Editing an antibody Fv against RlpA

An arginine in a basic loop stood out at this site on RlpA, a probable endolytic peptidoglycan transglycosylase from a Bacteroidota bacterium, because both chains of the starting Fv reached it with aspartates. All structures and outcomes here came from computational prediction, and none was confirmed by experiment.

Target sequence: MKALLFVFCFFLAMPFEAQRADSIQVGTASFYAGKFEGRKCSSGEIFRQNKLTAAHKTLKFGTWVRVINLRNDSSVIVRINDRLPRSSRRCIDLTKRAAQRLNFLSKGVTKVRIEILKDSLP

Starting Fv, numbered sequentially along each chain: VH: EVQLVQSGGGLVQPGRSLRLSCTASGFTLSDSDISWVRQAPGKGLEWVGFILTPFSRGTTEYAASVKGRFTISRDDSKSIAYLQMNSLKTEDTAVYYCTRFKDDDDYWGQGTLVTVSS VL: DVVMTQSPLSLPVTPGEPASISCRSSQSLVDSNGNNDLDWYLQKPGQSPQLLIYLASNRASGVPDRFSGSGSGTDFTLKISRVEAEDVGVYYCMQLTQSAPMTFGPGTKVDIK

In silico complex, binder last:
């Protein structure tokens, strides 16, 4: 048995769970109203419904996240370029294109898991 | 069953301190933002402040009337949120609620009466 | 701060009849993402508040379909299609468009005639 297997088991049992609390979020996703097309995001970028971008309360602009629809296990990767209010019940607002890929346009909202991909996790 | 059970209220003199506790069960506290809302006797609801999840680095915001005197904190390992109330004034007399501020439903604690009088 | 108003402040009702409560804000509740960040709560006598409606028009989990919300911008309405005795209490609208402060309306007390 190689030392790598010991390190893997130890890493999974203790520091990995602590690391997950800071890098994984569960909450509600919605998507932008159509009238927002062409307006300026908080990052200064122009908002486009056909891009794979999102608003988040606090993540640094440019952060890449994987968004998993917990209702159907579909996923999409989006870049954070906008803000939603810190008081919001939602954790993320997605472009229409991202919501289409997650297959929840008809319901308007869904439960999601958000995983940070910026700086590649070990 | 989702529950928020509150404790720590009571009668105190102006200028004193109290800490309210809000204990969560039936859900993972670290997945939820927590708000505190108060209601003076016979009056409406007033927002006090909130604390976001650890994912959002536990960011806090406060109403102007309590900022600098009240502190919201959380201990997710114990499933408890706290409202530390310092320099209490008679106008802080109210029932204090904690609430899970998330998704398409809320859960509210049962409320804790804080009375500030000489 | 965003000031919220409600009309009427007191609403006597007869069971089986419809009821309507108006909420107005001093500024638009359309957030930077285009959503109307307006909630409705019911506080029954002796109880904690409970969420009825979020994002102006979405019923919260477990809320009967006799409750509906509508409106946008600065003008919002809560309707009860057929009032039941259990619907008595104080109804609050609340805006959460601003990060802080979130503000409540003054409440509408719904009582049986």
């Amino acid at each position: 048995m190689k030392a790598l297997l010991f390190v893997f088991c130890f890493f999974l049992a203790m520091p990995f769970e602590a690391q997950r609390a800071d890098s994984i979020q569960v909450g509600t996703a919605s998507f932008y109203a159509g009238k927002f097309e062409g307006r300026k995001c908080s990052s200064g970028e122009i908002f486009r419904q056909n891009k794979l971008t999102a608003a988040h309360k606090t993540l640094k602009f440019g952060t890449w996240v994987r968004v998993i629809n917990l209702r159907n296990d579909s996923s999409v990767i989006v870049r954070i370029n906008d803000r939603l209010p810190r008081s919001s019940r939602r954790c993320i607002d997605l472009t229409k294109r991202a919501a289409q890929r997650l297959n929840f346009l008809s319901k308007g909202v869904t439960k999601v898991r958000i995983e940070i991909l910026k700086d590649s996790l070990p | 069953e989702v529950q928020l059970v509150q404790s720590g209220g009571g009668l105190v003199q102006p200028g004193r301190s109290l800490r309210l506790s809000c204990t969560a069960s039936g859900f993972t506290l670290s997945d939820s933002d927590i708000s505190w809302v108060r209601q003076a006797p016979g009056k409406g609801l007033e927002w006090v402040g909130f604390i976001l999840t650890p994912f959002s680095r536990g960011t806090t915001e406060y109403a102007a009337s309590v900022k600098g005197r009240f502190t919201i904190s959380r201990d997710d390992s114990k499933s408890i949120a706290y409202l530390q109330m310092n320099s209490l004034k008679t106008e802080d007399t109210a029932v204090y609620y904690c609430t899970r501020f998330k998704d398409d439903d809320d859960y509210w604690g049962q409320g804790t009466l804080v009375t500030v009088s000489s | 701060d965003v000031v919220m108003t409600q009309s009427p402040l007191s609403l006597p009702v007869t069971p089986g009849e419809p009821a309507s409560i108006s909420c107005r804000s001093s500024q638009s509740l359309v957030d930077s993402n285009g959503n109307n960040d307006l909630d409705w709560y019911l506080q029954k006598p002796g109880q904690s508040p409970q969420l009825l409606i979020y994002l102006a028009s979405n019923r919260a989990s477990g809320v009967p379909d006799r409750f509906s919300g509508s409106g946008s911008g600065t003008d919002f309405t809560l309707k009860i299609s057929r009032v039941e005795a259990e619907d008595v209490g104080v109804y609050y609208c609340m805006q959460l468009t601003q990060s802080a402060p979130m503000t409540f309306g003054p409440g509408t007390k719904v009582d049986i005639k």

That arginine, target R89, formed salt bridges with heavy-chain D106 and light-chain D39. Nearby, target R86 paired with heavy-chain E61, and target R90 with light-chain D31 and D37. Heavy-chain F55 lay on a separate patch around target I24, L59 and I116. Each trial was made from, and compared with, the best design so far, called the template.

Trial 1, heavy-chain F50Y + light-chain S32R + S99D, gave a large predicted gain and became the template. In CDR-L1, R32 kept the serine's hydrogen bond to the target R83 backbone, while adding a salt bridge with target D82 and packing against target Y32 and F36. In CDR-L3, D99 turned a marginal contact into a salt bridge and hydrogen bond with target R86. Y50 packed as the phenylalanine had. The new charge pairs probably helped, though no edit was tested alone.

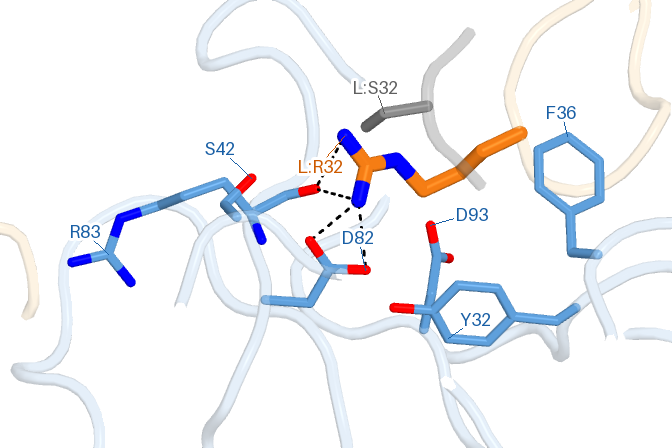
Light-chain S32R near target Y32, F36, D82 and R83, with the old side chain gray, the new one orange and target residues blue. In every panel, a dashed line is a polar contact in that particular model; only those that persist from model to model count as bonds in the text.

Trial 2, heavy-chain F55D + light-chain N33D + D39G, ranked far lower. The complex could not be placed reliably, leaving only the old contacts to reason from. The edits put a charge at a partly hydrophobic patch, placed an acid where N33 had touched target D93, and removed a salt bridge to target R89. Any of these could have hurt.

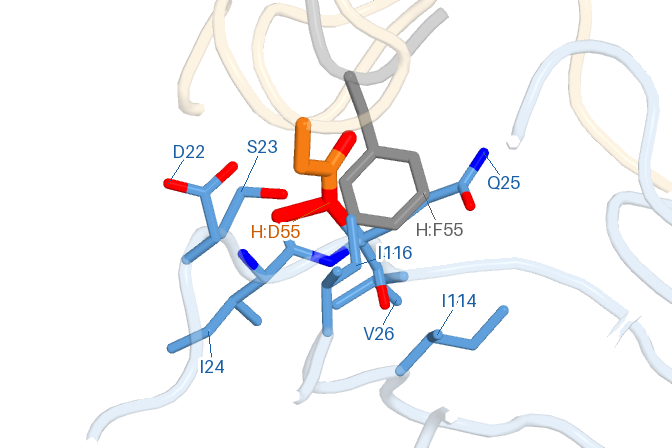
Heavy-chain F55D beside target I24, Q25 and I116.

In trial 3, heavy-chain S56L + F101L + K102E brought a large predicted loss, with no dependable binding geometry. The S56 hydroxyl had been well suited to its hydrogen-bond partner, target T58, and K102 had bonded to the target V26 backbone. Neither leucine nor glutamate offers a side-chain donor, a possible cause. F101 had rested against target R89.

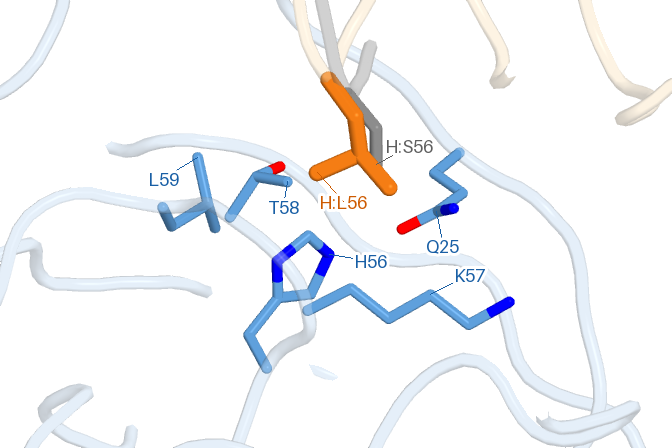
Heavy-chain S56L near target K57, T58 and L59, laid onto the template's pose.

Heavy-chain D33G + F55I, trial 4, also ranked far lower, and its orientation was uncertain. Glycine removed the CDR-H1 carboxylate that had paired with target K57, while isoleucine stayed hydrophobic but changed the shape at position 55. Losing the salt bridge was a plausible, unisolated cause.

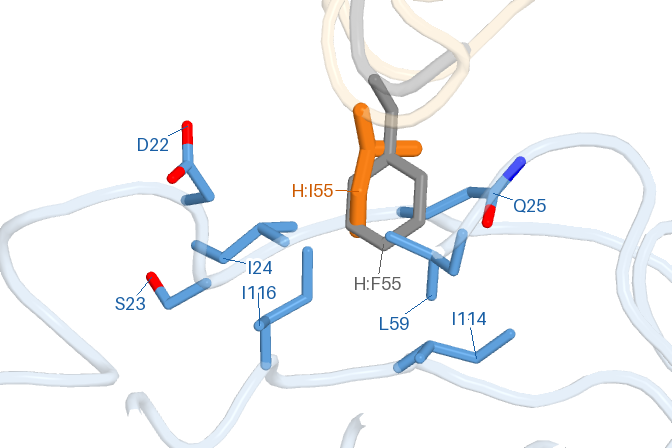
Heavy-chain F55I beside target I24, L59 and I116.

Trial 5 combined heavy-chain P54K + F55V for a predicted loss. K54 made a salt bridge with target D22, which the proline had only grazed. However, V55 held just target Q25, L59 and I116, giving up D22, S23, I24 and H56. The new charge pair apparently did not offset the reduced packing or the loss of proline's rigidity in CDR-H2.

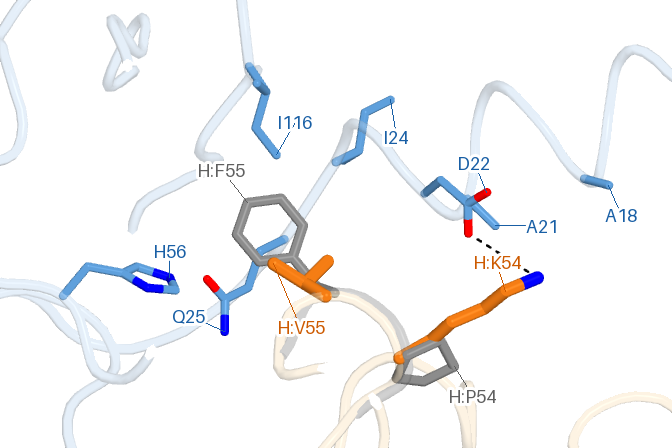
Heavy-chain P54K + F55V near target D22, I24, Q25 and I116.

Trial 6, heavy-chain F55V + light-chain L96S, ranked higher and was carried forward. With P54 retained, V55 covered target D22 through Q25 and L59, so valine alone seemed not to explain the previous loss. S96 kept the leucine's packing and backbone hydrogen bond at target S87. Elsewhere, heavy-chain P54 and D31 settled against target D22 and V26, and light-chain N35 bonded to target S30, while some heavy-chain contacts with target R89 lapsed. The gain may have reflected this broader adjustment.

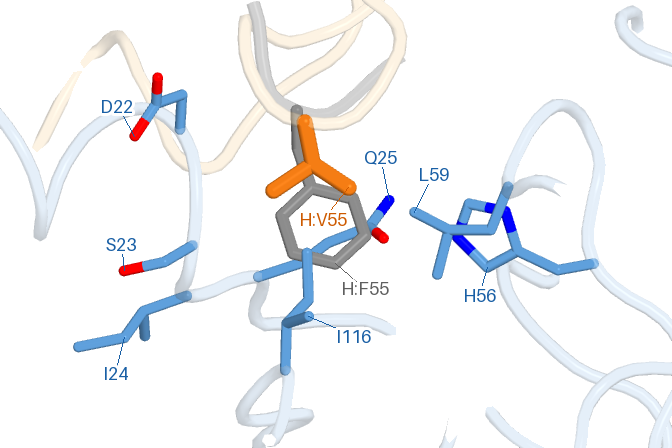
Heavy-chain F55V among target D22, S23, I24, Q25 and L59.

Light-chain N33F + N35H + D37N left the ranking essentially unchanged in trial 7, and the template stayed. F33 traded a hydrogen bond to target D93 for wider packing, including target Y32, A55 and L84. H35 kept the bond to target S30 and reached the F31 backbone, but N37 reduced a salt bridge with target R90 to a hydrogen bond. Added packing and weaker charge pairing may have cancelled out.

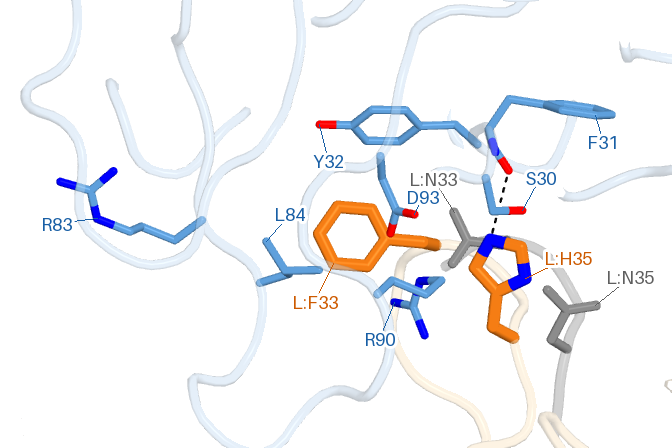
Light-chain N33F + N35H near target S30, Y32, L84, R90 and D93.

For trial 8, heavy-chain V55F + S56G + light-chain S96P, the predicted loss was large and no trustworthy arrangement emerged. Phenylalanine had served in earlier templates, so suspicion fell on the other edits. Glycine removed the hydroxyl beside target T58, and proline may have distorted the backbone that bonded to target S87.

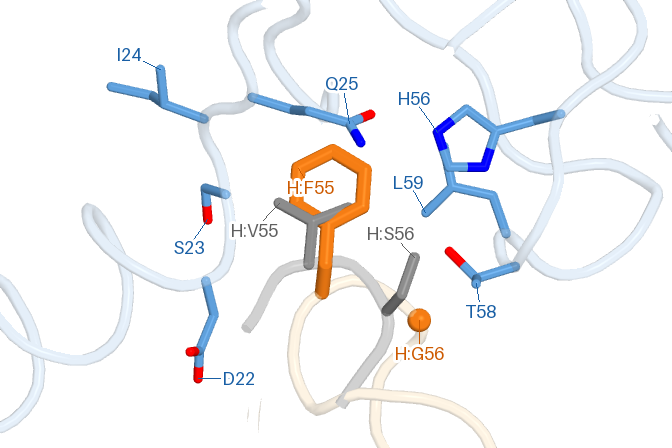
Heavy-chain V55F + S56G near target I24, T58 and L59.

Trial 9, heavy-chain L52I + D103N + light-chain R32L, ranked far below the template, again without a reliable complex. L32 could not keep the salt bridge with target D82. N103 neutralized a CDR-H3 residue bonded to target T28 and R89, and I52 changed the branching next to target R86. Their separate effects were unresolved.

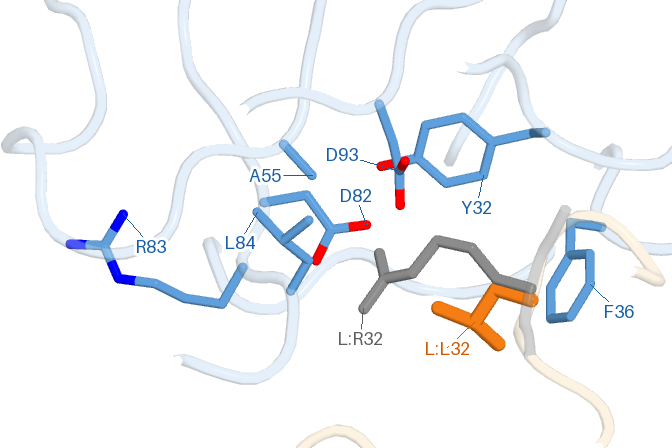
Light-chain R32L near target Y32, F36 and D82, laid onto the template's pose.

A large predicted loss followed heavy-chain D104H + light-chain N35D in trial 10. Position 104 was peripheral before and after. D35 lost the asparagine's hydrogen bond to target S30 and only brushed target R90. Heavy-chain E61 and light-chain Y54 also lost packing on target R86 and R89, respectively, although heavy-chain D103 regained a bond between its backbone and that of R89. These modest shifts did not fully explain the drop.

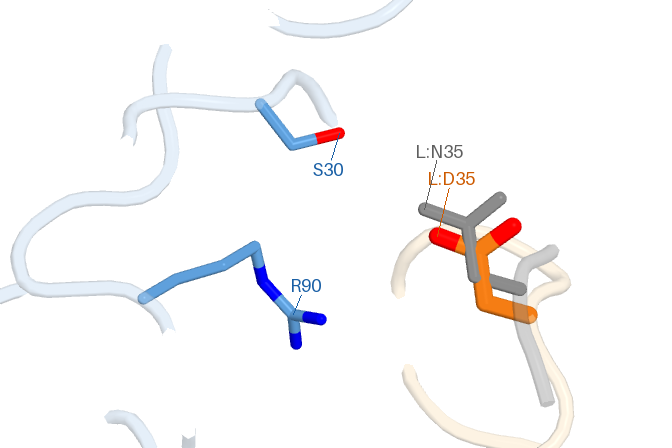
Light-chain N35D near target S30 and R90.

Trial 11, heavy-chain F101Q + light-chain N35H, produced a predicted gain and became the template. Q101, like the phenylalanine, hardly met target R89. H35 gave up the hydrogen bond to target S30 and sat loosely by S30 and V109. The contacts offered no explanation for the improvement.

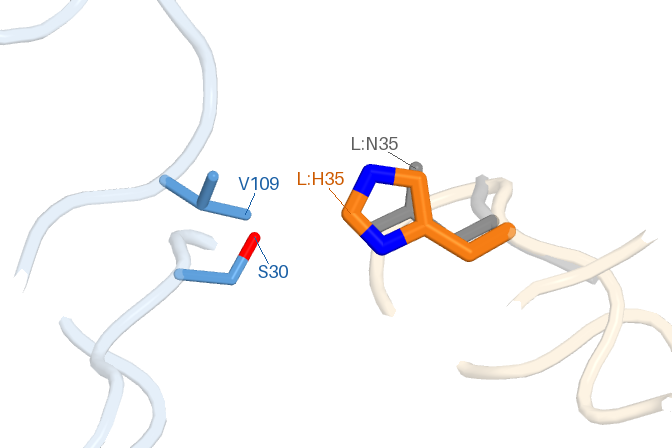
Light-chain N35H near target S30 and V109.

Heavy-chain S56V + light-chain D31E ranked much lower in trial 12. V56 touched target H56 and bonded to T58 through its backbone, but had no hydroxyl, and neighboring heavy-chain P54 and V55 lost packing on target D22, S23 and L59. The longer E31 kept the salt bridge with target R90 but came close to target D93. Repulsion and a loosened CDR-H2 probably outweighed new CDR-L1 contacts with target Y32, A33 and K40.

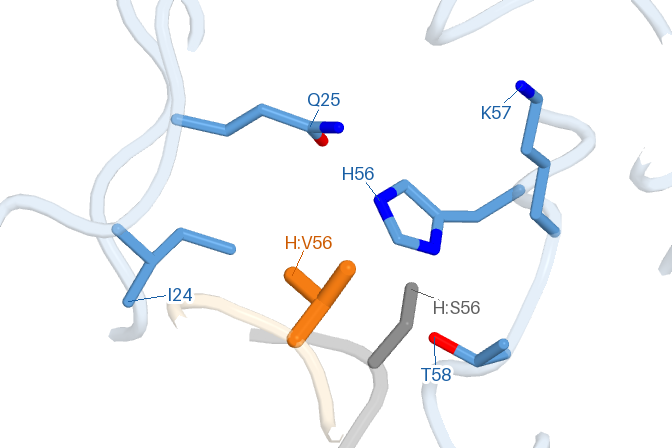
Heavy-chain S56V beside target H56, K57 and T58.

Trial 13, heavy-chain P54I + V55I, showed no clear predicted gain or loss and was not kept. I54 held target D22 but lost A21, while I55 kept the valine's contacts and added target I116. This tolerance of isoleucine pointed further toward D33G as the problem in trial 4, although the templates differed.

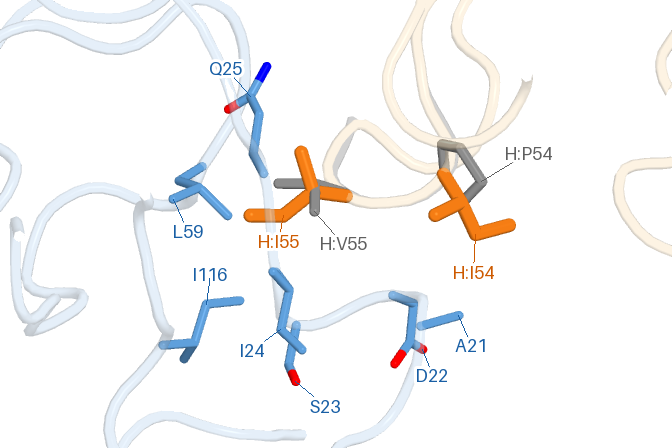
Heavy-chain P54I + V55I near target A21, D22, I24 and I116.

Trial 14, heavy-chain V55D + light-chain Y54R, ended in a large predicted loss and an uncertain pose. Aspartate again replaced a hydrophobic side chain by target I24 and L59, close to the acidic D22. Arginine replaced a framework tyrosine that had packed against target R89, potentially bringing like charges together. Either could have been costly.

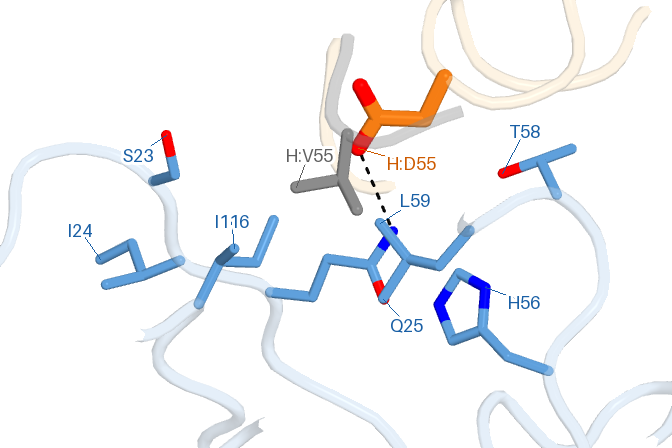
Heavy-chain V55D near target I24, Q25 and L59.

The best design came from trial 11, carrying heavy-chain F50Y + F55V + F101Q and light-chain S32R + N35H + L96S + S99D. It ranked far higher than the start, with a confidently predicted interface.

Final Fv: VH: EVQLVQSGGGLVQPGRSLRLSCTASGFTLSDSDISWVRQAPGKGLEWVGYILTPVSRGTTEYAASVKGRFTISRDDSKSIAYLQMNSLKTEDTAVYYCTRQKDDDDYWGQGTLVTVSS VL: DVVMTQSPLSLPVTPGEPASISCRSSQSLVDRNGHNDLDWYLQKPGQSPQLLIYLASNRASGVPDRFSGSGSGTDFTLKISRVEAEDVGVYYCMQSTQDAPMTFGPGTKVDIK

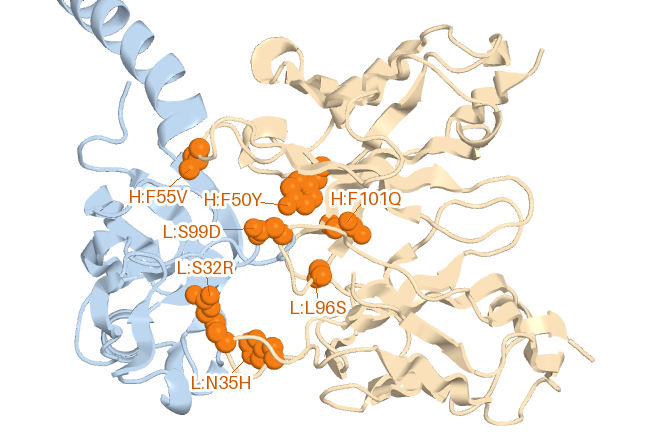
The final complex, with the target pale blue, the binder pale orange and side chains that differ from the start as orange spheres.

Overall, the predictions favored carboxylates facing the target's basic residues: heavy-chain E61 and light-chain D99 at R86, heavy-chain D106 and light-chain D39 at R89, light-chain D31 and D37 at R90, and heavy-chain D33 at K57. Target D82 and D93 suited the opposite charge, supplied by light-chain R32, which also packed on target Y32 and F36.

The patch around target I24 and L59 accepted valine, isoleucine or phenylalanine at heavy-chain 55, with a small hydroxyl-bearing S56 beside target T58. Heavy-chain K102 and D103 supplied hydrogen bonds to target V26 and T28, and the CDR-L3 backbone held target S87. Since edits always came in groups, the cautions are inferences: the predictions disfavored aspartate at heavy-chain 55, replacing heavy-chain S56, proline at light-chain 96, acids crowding target D93, arginine facing target R89, and most removals of an existing salt bridge.